Student: The target is a DUF1232 domain-containing protein from Tissierellia: MKIQPRRILYNLKTKAVEYYNNPQKLKALLESTNLTIKDNTQLANLIEDIQAMVSLVMDYTKKRYRSVSKTTIITIIAGLLYLVNPMDLIPDFFVGGFIYDAAVIGYVLTSIKDELDRYKEWKQI

The starting minibinder is: SYVDVIVEFVLAYNSYLAYKARKKGDRRKYAAFSAYYRRLKDARDRGASDEELHRISRDVFEKAPAL

In silico complex, binder last:
């Protein structure tokens, strides 16, 4: 059976909608993300981009920045959910212990790069 | 196969790093990440085996943080 990135992300997006609708869960996810990236050398090239995604979601939930689609916010939340707990969400293709966490985040970033860049310009970061 | 998924993620990863390097005007990193992307993409386009695709994916993924 052929596994595709969009099918993996579909399951994450379902859970991401739950987090989108629950401010306390979303806040906890953003805090967990900051802890997760602190010690992860695999993410070194993406640290600033992950921090920008966290910042964007925070400004969105506080209604400071709404010039971004709901779909983009859901996609970001899905990526962060994967990042903080990858084995629980995409279990079977990591058999053998090799994890491509940064590559999955790179896929998310590629899909939203134009909106993230607009946000960075607005935030002057 | 799971290798197909890995290939798509690693292509996107190197493509995104090349995009950032281009925006910052970092020609050395842009060339490196673009070369990693093309190496993997060319192997997939010519129908390389899953074993070869996984080996290339791992190699270009592990080399990117060193830049």
């Amino acid at each position: 059976m052929k596994i595709q990135p969009r099918r993996i992300l579909y399951n994450l997006k379902t859970k991401a909608v739950e987090y989108y609708n629950n401010p306390q869960k979303l806040k906890a996810l953003l805090e967990s993300t900051n802890l997760t990236i602190k010690d992860n050398t695999q993410l070194a090239n993406l640290i600033e981009d992950i921090q920008a995604m966290v910042s964007l979601v925070m400004d969105y939930t506080k209604k400071r920045y709404r010039s971004v689609s709901k779909t983009t916010i859901i996609t970001i939340i899905a990526g962060l959910l994967y990042l903080v707990n990858p084995m629980d969400l995409i279990p079977d293709f990591f058999v053998g212990g090799f994890i491509y966490d940064a590559a999955v985040i790179g896929y998310v970033l590629t899909s939203i790069k134009d909106e993230l860049d607009r946000y960075k310009e607005w935030k002057q970061i | 196969s799971y290798v197909d998924v890995i290939v798509e993620f690693v292509l996107a990863y190197n493509s995104y790093l090349a995009y950032k390097a281009r925006k910052k005007g970092d020609r050395r990193k842009y060339a490196a990440f673009s070369a990693y992307y093309r190496r993997l993409k060319d192997a997939r386009d010519r129908g390389a085996s899953d074993e070869e695709l996984h080996r290339i994916s791992r190699d270009v993924f592990e080399k990117a943080p060193a830049l």

All structures and binding outcomes here are computational estimates, and none has been measured.

In the binder's first helix, Tyr16 lies against target Leu46, Leu109 and Lys113 and hydrogen-bonds to Asp49. Suppose Y16F were present. Would the binder be poorer?

Tutor: Yes, it is predicted to be far poorer, with no reliable bound arrangement. Phenylalanine lacks only the hydroxyl, so the bond to Asp49 probably matters greatly.

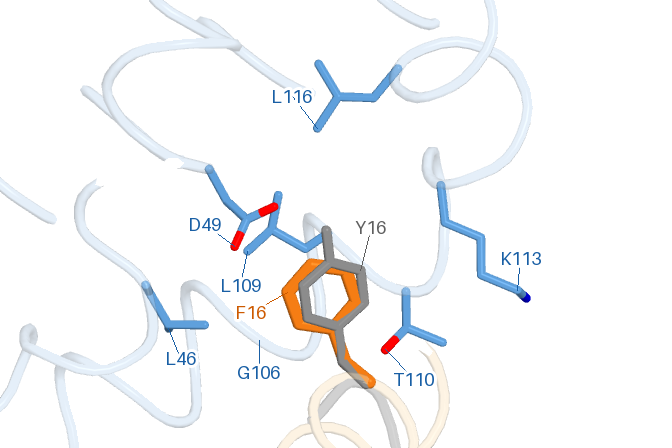
Y16F overlaid on the earlier pose near target Asp49, with the old side chain gray, the new one orange and target residues blue. Dashes in these pictures mark polar contacts in a single prediction; some don't hold up in repeat predictions, and the text doesn't count them.

Student: Binder Val10, in the same helix, rests on target Tyr100. Would V10S make a stronger or weaker binder?

Tutor: Weaker, by prediction. Serine only grazes target Ala103, and binder His54 loses its hydrogen bond to Tyr100. A small polar side chain probably supports that ring poorly.

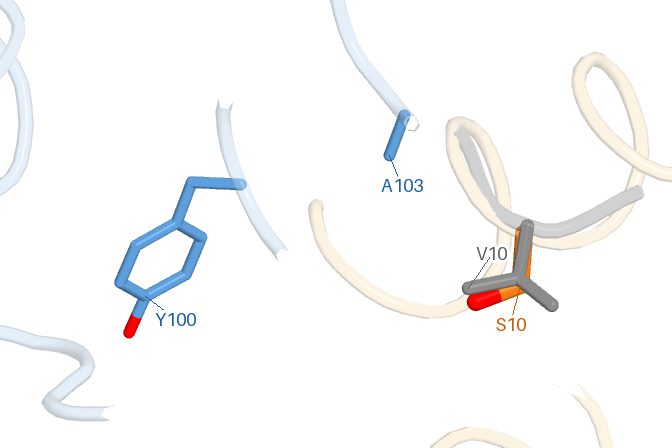
V10S beside target Tyr100 and Ala103.

Student: Binder Tyr13 contacts target Leu46, Ala102 and Ala103, Tyr19 hydrogen-bonds to Asp117, and Lys20 pairs with Asp49. Is the Y13F/Y19K/K20Q variant predicted to be better?

Tutor: No, much worse, and it cannot be placed with confidence. Disturbing the bonds to both aspartates is a plausible cause, but the substitutions cannot be judged separately.

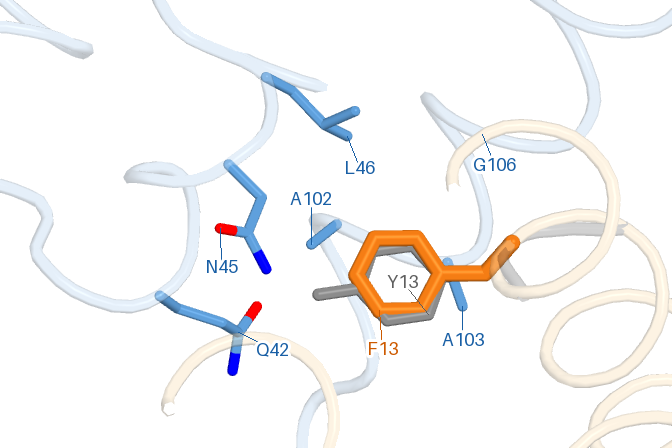
Y13F overlaid on the earlier pose near target Leu46, Ala102 and Ala103.

Student: Binder Val5 touches target Ile3, Gln4 and Ile8, Ala12 meets Tyr107 and Thr110, and Lys24 brushes Glu48. Phe61, in the third helix, lies against Gln42, Tyr100, Ala102 and Ala103. Would V5E/A12G/K24R/F61Y compromise the hold?

Tutor: Unlikely; the predicted hold is about the same. Binder Glu5 and Tyr61 gain hydrogen bonds to the target backbone, while Gly12 loses Tyr107 and Arg24 finds no lasting partner. Gains and losses may cancel, and the starting design stays.

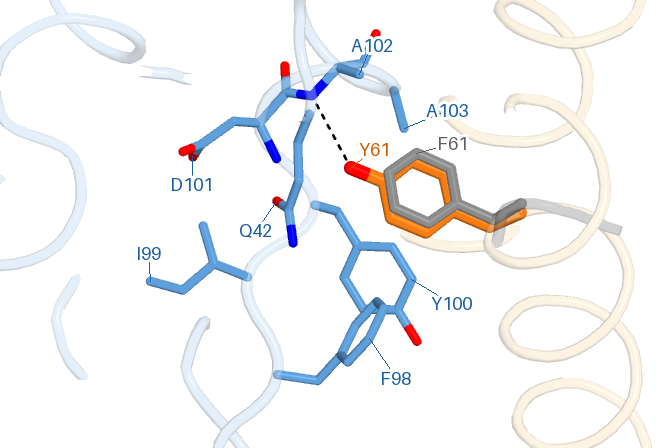
F61Y, within the combined variant, near target Tyr100, Asp101 and Ala102.

Student: How would you characterise the impact of F61Y alone, at that same patch, on the bound state?

Tutor: The modelled bound state is stabilised, making this the best design so far. The ring keeps its contacts and adds target Phe98, while the hydroxyl bonds to the backbone of Asp101 and Ala102. That probably anchors the ring, and suggests the accompanying substitutions together offset its benefit earlier.

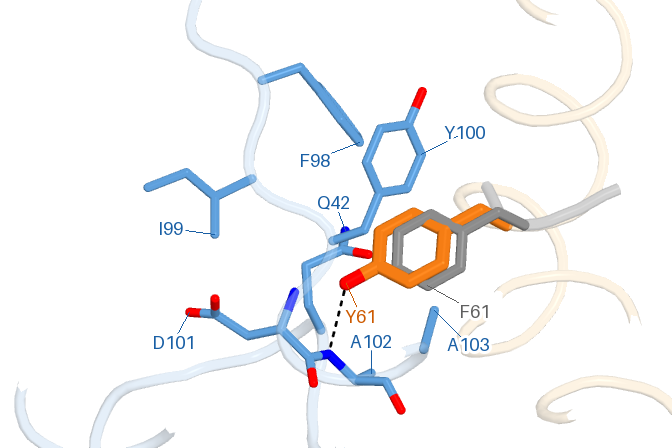
F61Y beside target Gln42, Phe98, Asp101 and Ala102.

Student: Binder Tyr2 skims target Phe93 and Val95, Val10 meets Tyr100, and Tyr16 and Tyr61 make their hydrogen bonds. If I introduce Y2V/V10Y/Y16H/Y61F, does binding go down?

Tutor: Yes, predicted binding drops sharply, and no dependable pose emerges. Both hydroxyls that seem valuable are gone, and histidine may be too short to reach target Asp49, though the other substitutions could contribute.

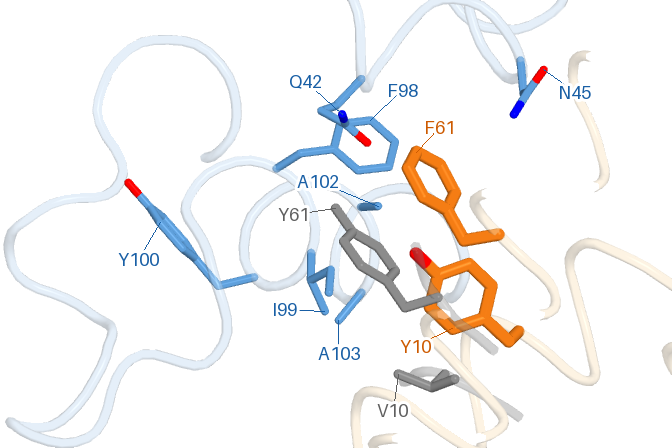
Y61F and V10Y near target Tyr100, Ala102 and Ala103.

Student: Binder Ile6 touches target Tyr100, Tyr13 covers Leu46 and the two alanines, Arg58 meets Phe98, and Tyr61 bonds to the backbone. Suppose I6F/Y13M/R58W/Y61M were present. Would the binder be poorer?

Tutor: Yes, far poorer in the prediction. Binder Phe6 adds target Ala103, Met13 leaves Leu46, and Trp58 reaches Phe94, Ile99 and Tyr100. Met61 cannot keep the backbone bonds, and the new nonpolar contacts apparently do not compensate.

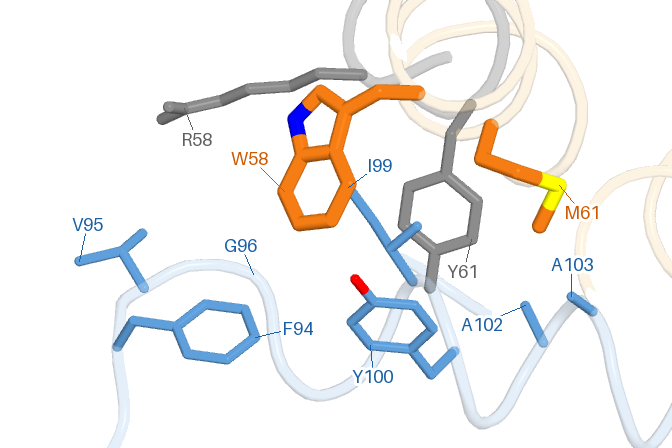
Y61M and R58W near target Phe94, Ile99, Tyr100 and Ala102.

Student: Binder Tyr19, late in the first helix, leans on target Lys113 and hydrogen-bonds to Asp117. Would Y19R be stronger or weaker?

Tutor: Much weaker, as computed. Arginine might seem a natural partner for Asp117, but it makes no bond there and only contacts Lys113. The lost bond and the neighbouring positive charge probably both hurt.

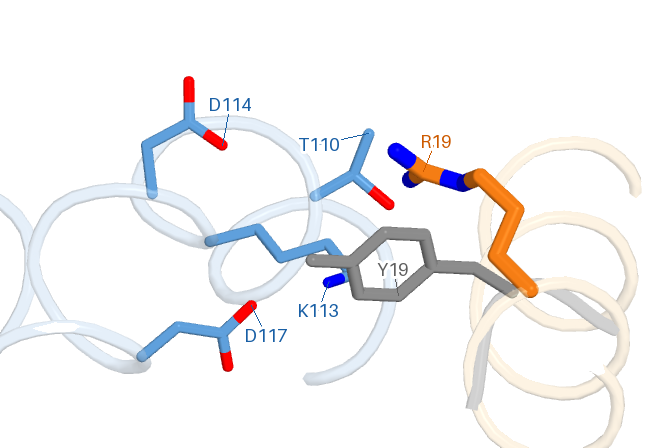
Y19R beside target Lys113 and Asp117.

Student: Binder Phe9 sits among target Pro5, Ala103, Val104 and Tyr107. Ile6 meets Tyr100, Tyr19 bonds to Asp117, and Phe33, in the second helix, grazes Asn45. Is I6V/F9L/Y19T/F33W predicted to be better?

Tutor: No, far worse. Binder Val6 and Leu9 keep their partners and Trp33 settles against Asn45, but Thr19 loses Asp117. Binder Lys23 also comes close to the like-charged target Lys113. Position 19 is again a suspect, though not isolated here.

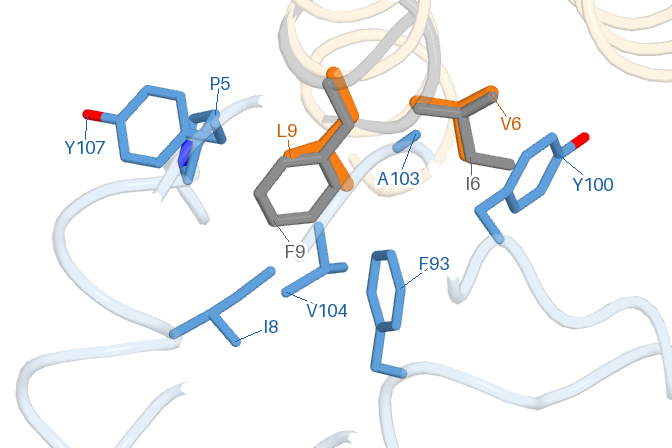
F9L and I6V near target Pro5, Tyr100, Val104 and Tyr107.

Student: Binder Leu17 touches target Asn45, which Phe33 also grazes, while Ile6 meets Tyr100 and Tyr61 bonds to Asp101 and Ala102. Would I6R/L17N/F33G/Y61F compromise the hold?

Tutor: Yes, the predicted hold loosens. Binder Arg6 gains hydrogen bonds to target Tyr100 and the Phe98 backbone, but Asn17 makes little contact, Gly33 nothing steady, and Phe61 loses the backbone bonds. That fits the earlier advantage of tyrosine at 61.

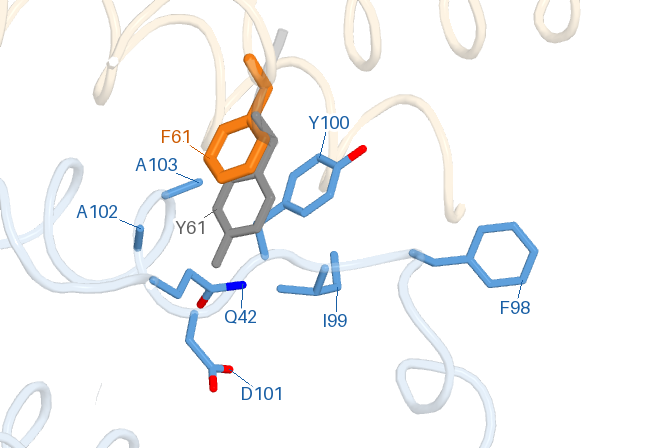
Y61F near target Tyr100, Asp101 and Ala102.

Student: Binder Asp4 has no steady partner. In the third helix, His54 contacts target Val95 and bonds to Tyr100, Glu62 touches Phe98, and Pro65 skims Gln42 and Asn45. How would D4E/H54E/E62L/P65V affect the bound state?

Tutor: It is predicted to be stabilised, and this becomes the best design so far. Binder Val65 now rests on target Gln42, but Glu4 and Glu54 only brush Lys2 and Tyr100 respectively, and Leu62 has no steady partner. These contacts do not clearly explain the gain.

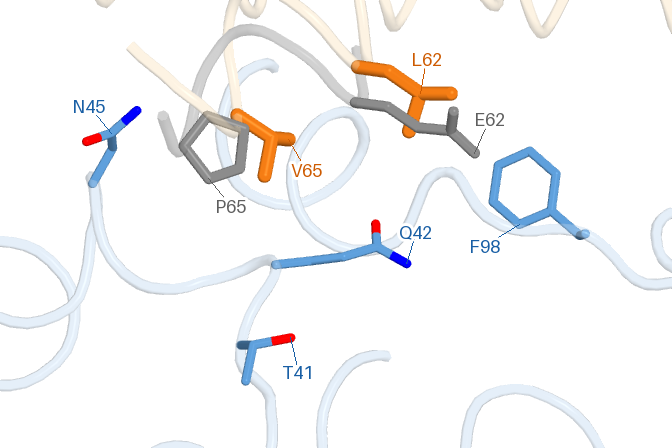
P65V and E62L near target Gln42, Asn45 and Phe98.

Student: Binder Ser1 is free at the chain's start, Phe9 fills its hydrophobic patch, and Lys20 bonds to target Asp49 and the Asn45 backbone. If I introduce S1R/F9L/K20V, does binding go down?

Tutor: Yes, steeply, in the model. Binder Arg1 finds no partner, Leu9 loses target Ile8 and Phe93, and Val20 can make neither polar bond. Binder Ala12 also loses its backbone bond to Thr110. The missing salt bridge and the smaller residue at 9 could both be responsible.

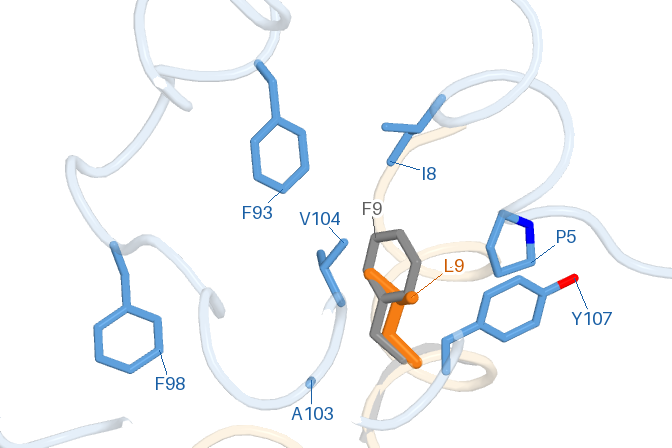
F9L among target Pro5, Ile8, Phe93 and Tyr107.

Student: Binder Val5 now contacts target Ile3, Gln4, Pro5 and Phe93, Tyr13 covers Leu46, Ala102 and Ala103, and Ser57 grazes Tyr100. Suppose V5E/Y13M/S57A were present. Would the binder be poorer?

Tutor: No, it is predicted to be better, and becomes the best design so far. Binder Glu5 and Glu8 both form salt bridges with target Arg6, Met13 keeps the alanines, and Ala57 still grazes Tyr100. Charge pairing may explain the gain, although V5E also appeared in a variant that did not improve.

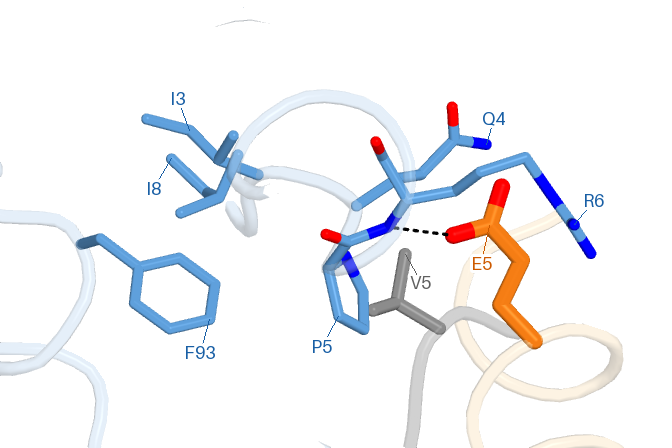
V5E near target Gln4, Pro5 and Arg6.

Student: Binder Ile6 touches target Phe98 and Tyr100, Tyr16 bonds to Asp49, Lys24 pairs with Glu48, and Val65 rests on Gln42. Would I6T/Y16I/K24R/V65G be stronger or weaker?

Tutor: Far weaker by prediction, with no trustworthy placement. Isoleucine cannot hydrogen-bond to Asp49 through its side chain, which fits the Y16F result, and shrinking positions 6 and 65 may cost packing too.

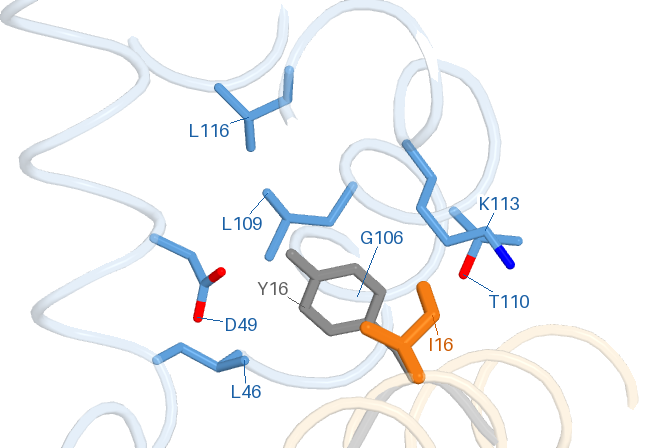
Y16I overlaid on the earlier pose near target Leu46, Asp49 and Leu109.

Student: Binder Phe9 now touches target Pro5, Arg6, Leu9, Ala103, Val104 and Tyr107. Tyr16 holds Asp49, and Ala64's backbone bonds to Asn45. Is F9Y/Y16V/A64N predicted to be better?

Tutor: No, much worse. Binder Tyr9 loses target Pro5, Arg6 and Leu9, Val16 touches only Gly106 and Leu109, and Asn64 loses the Asn45 bond. Losing Tyr16 may suffice, so the hydroxyl at 9 cannot be blamed separately.

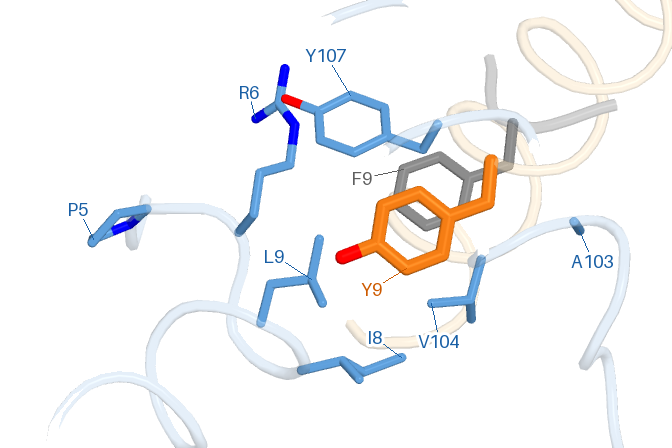
F9Y near target Pro5, Ile8, Val104 and Tyr107.

Student: Binder Phe9 fills that same patch, Val10 meets target Tyr100, Ala12 lies against Tyr107 and Thr110, and Tyr61 bonds to Gln42 and the nearby backbone. Would F9D/V10W/A12L/Y61I compromise the hold?

Tutor: Very likely; the predicted loss is large, with no credible pose. Aspartate puts a charge in a hydrophobic patch, larger residues at 10 and 12 may crowd the target, and isoleucine lacks the hydroxyl at 61. Any of these could contribute.

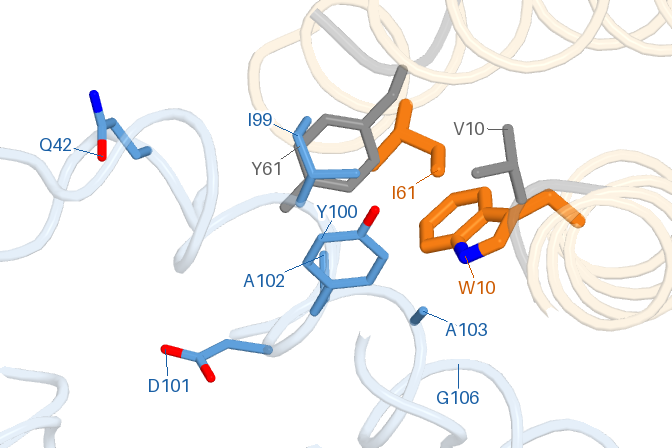
Y61I and V10W near target Gln42, Tyr100 and Ala102.

Student: Which design is best overall, and what does this target want?

Tutor: The best carries F61Y, D4E/H54E/E62L/P65V and V5E/Y13M/S57A. It is predicted to bind far better than the start, with a confidently modelled interface: SYVEEIVEFVLAMNSYLAYKARKKGDRRKYAAFSAYYRRLKDARDRGASDEELERIARDVYLKAVAL

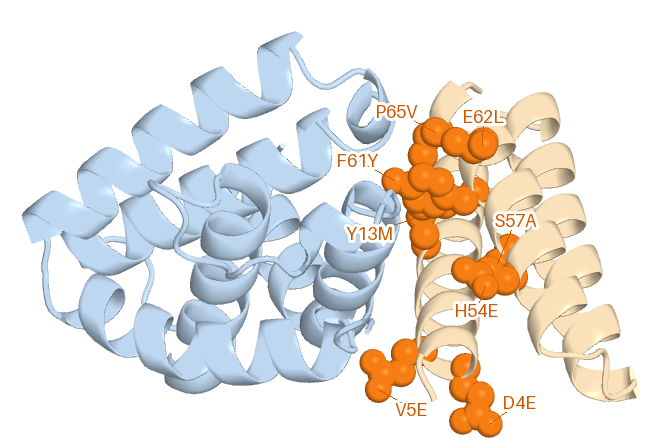
The final complex, with the target pale blue, the binder pale orange and side chains that differ from the start as orange spheres.

Tutor: The predictions favor tyrosines that both pack and hydrogen-bond: binder Tyr16 to target Asp49, Tyr19 to Asp117, and Tyr61 to the backbone around Asp101 and Ala102. They also favor a nonpolar residue at binder position 10 against target Tyr100. Single substitutions support each of these.

Less certainly, since the evidence comes from combined variants, they favor binder Phe9 against target Val104 and Tyr107, Lys20 beside Asp49, and glutamate at 5 facing Arg6, while position 13 accepts methionine. They argue against removing the hydroxyl at 16 or 61, putting serine at 10 or arginine at 19, and trading these hydrogen bonds for hydrophobic bulk.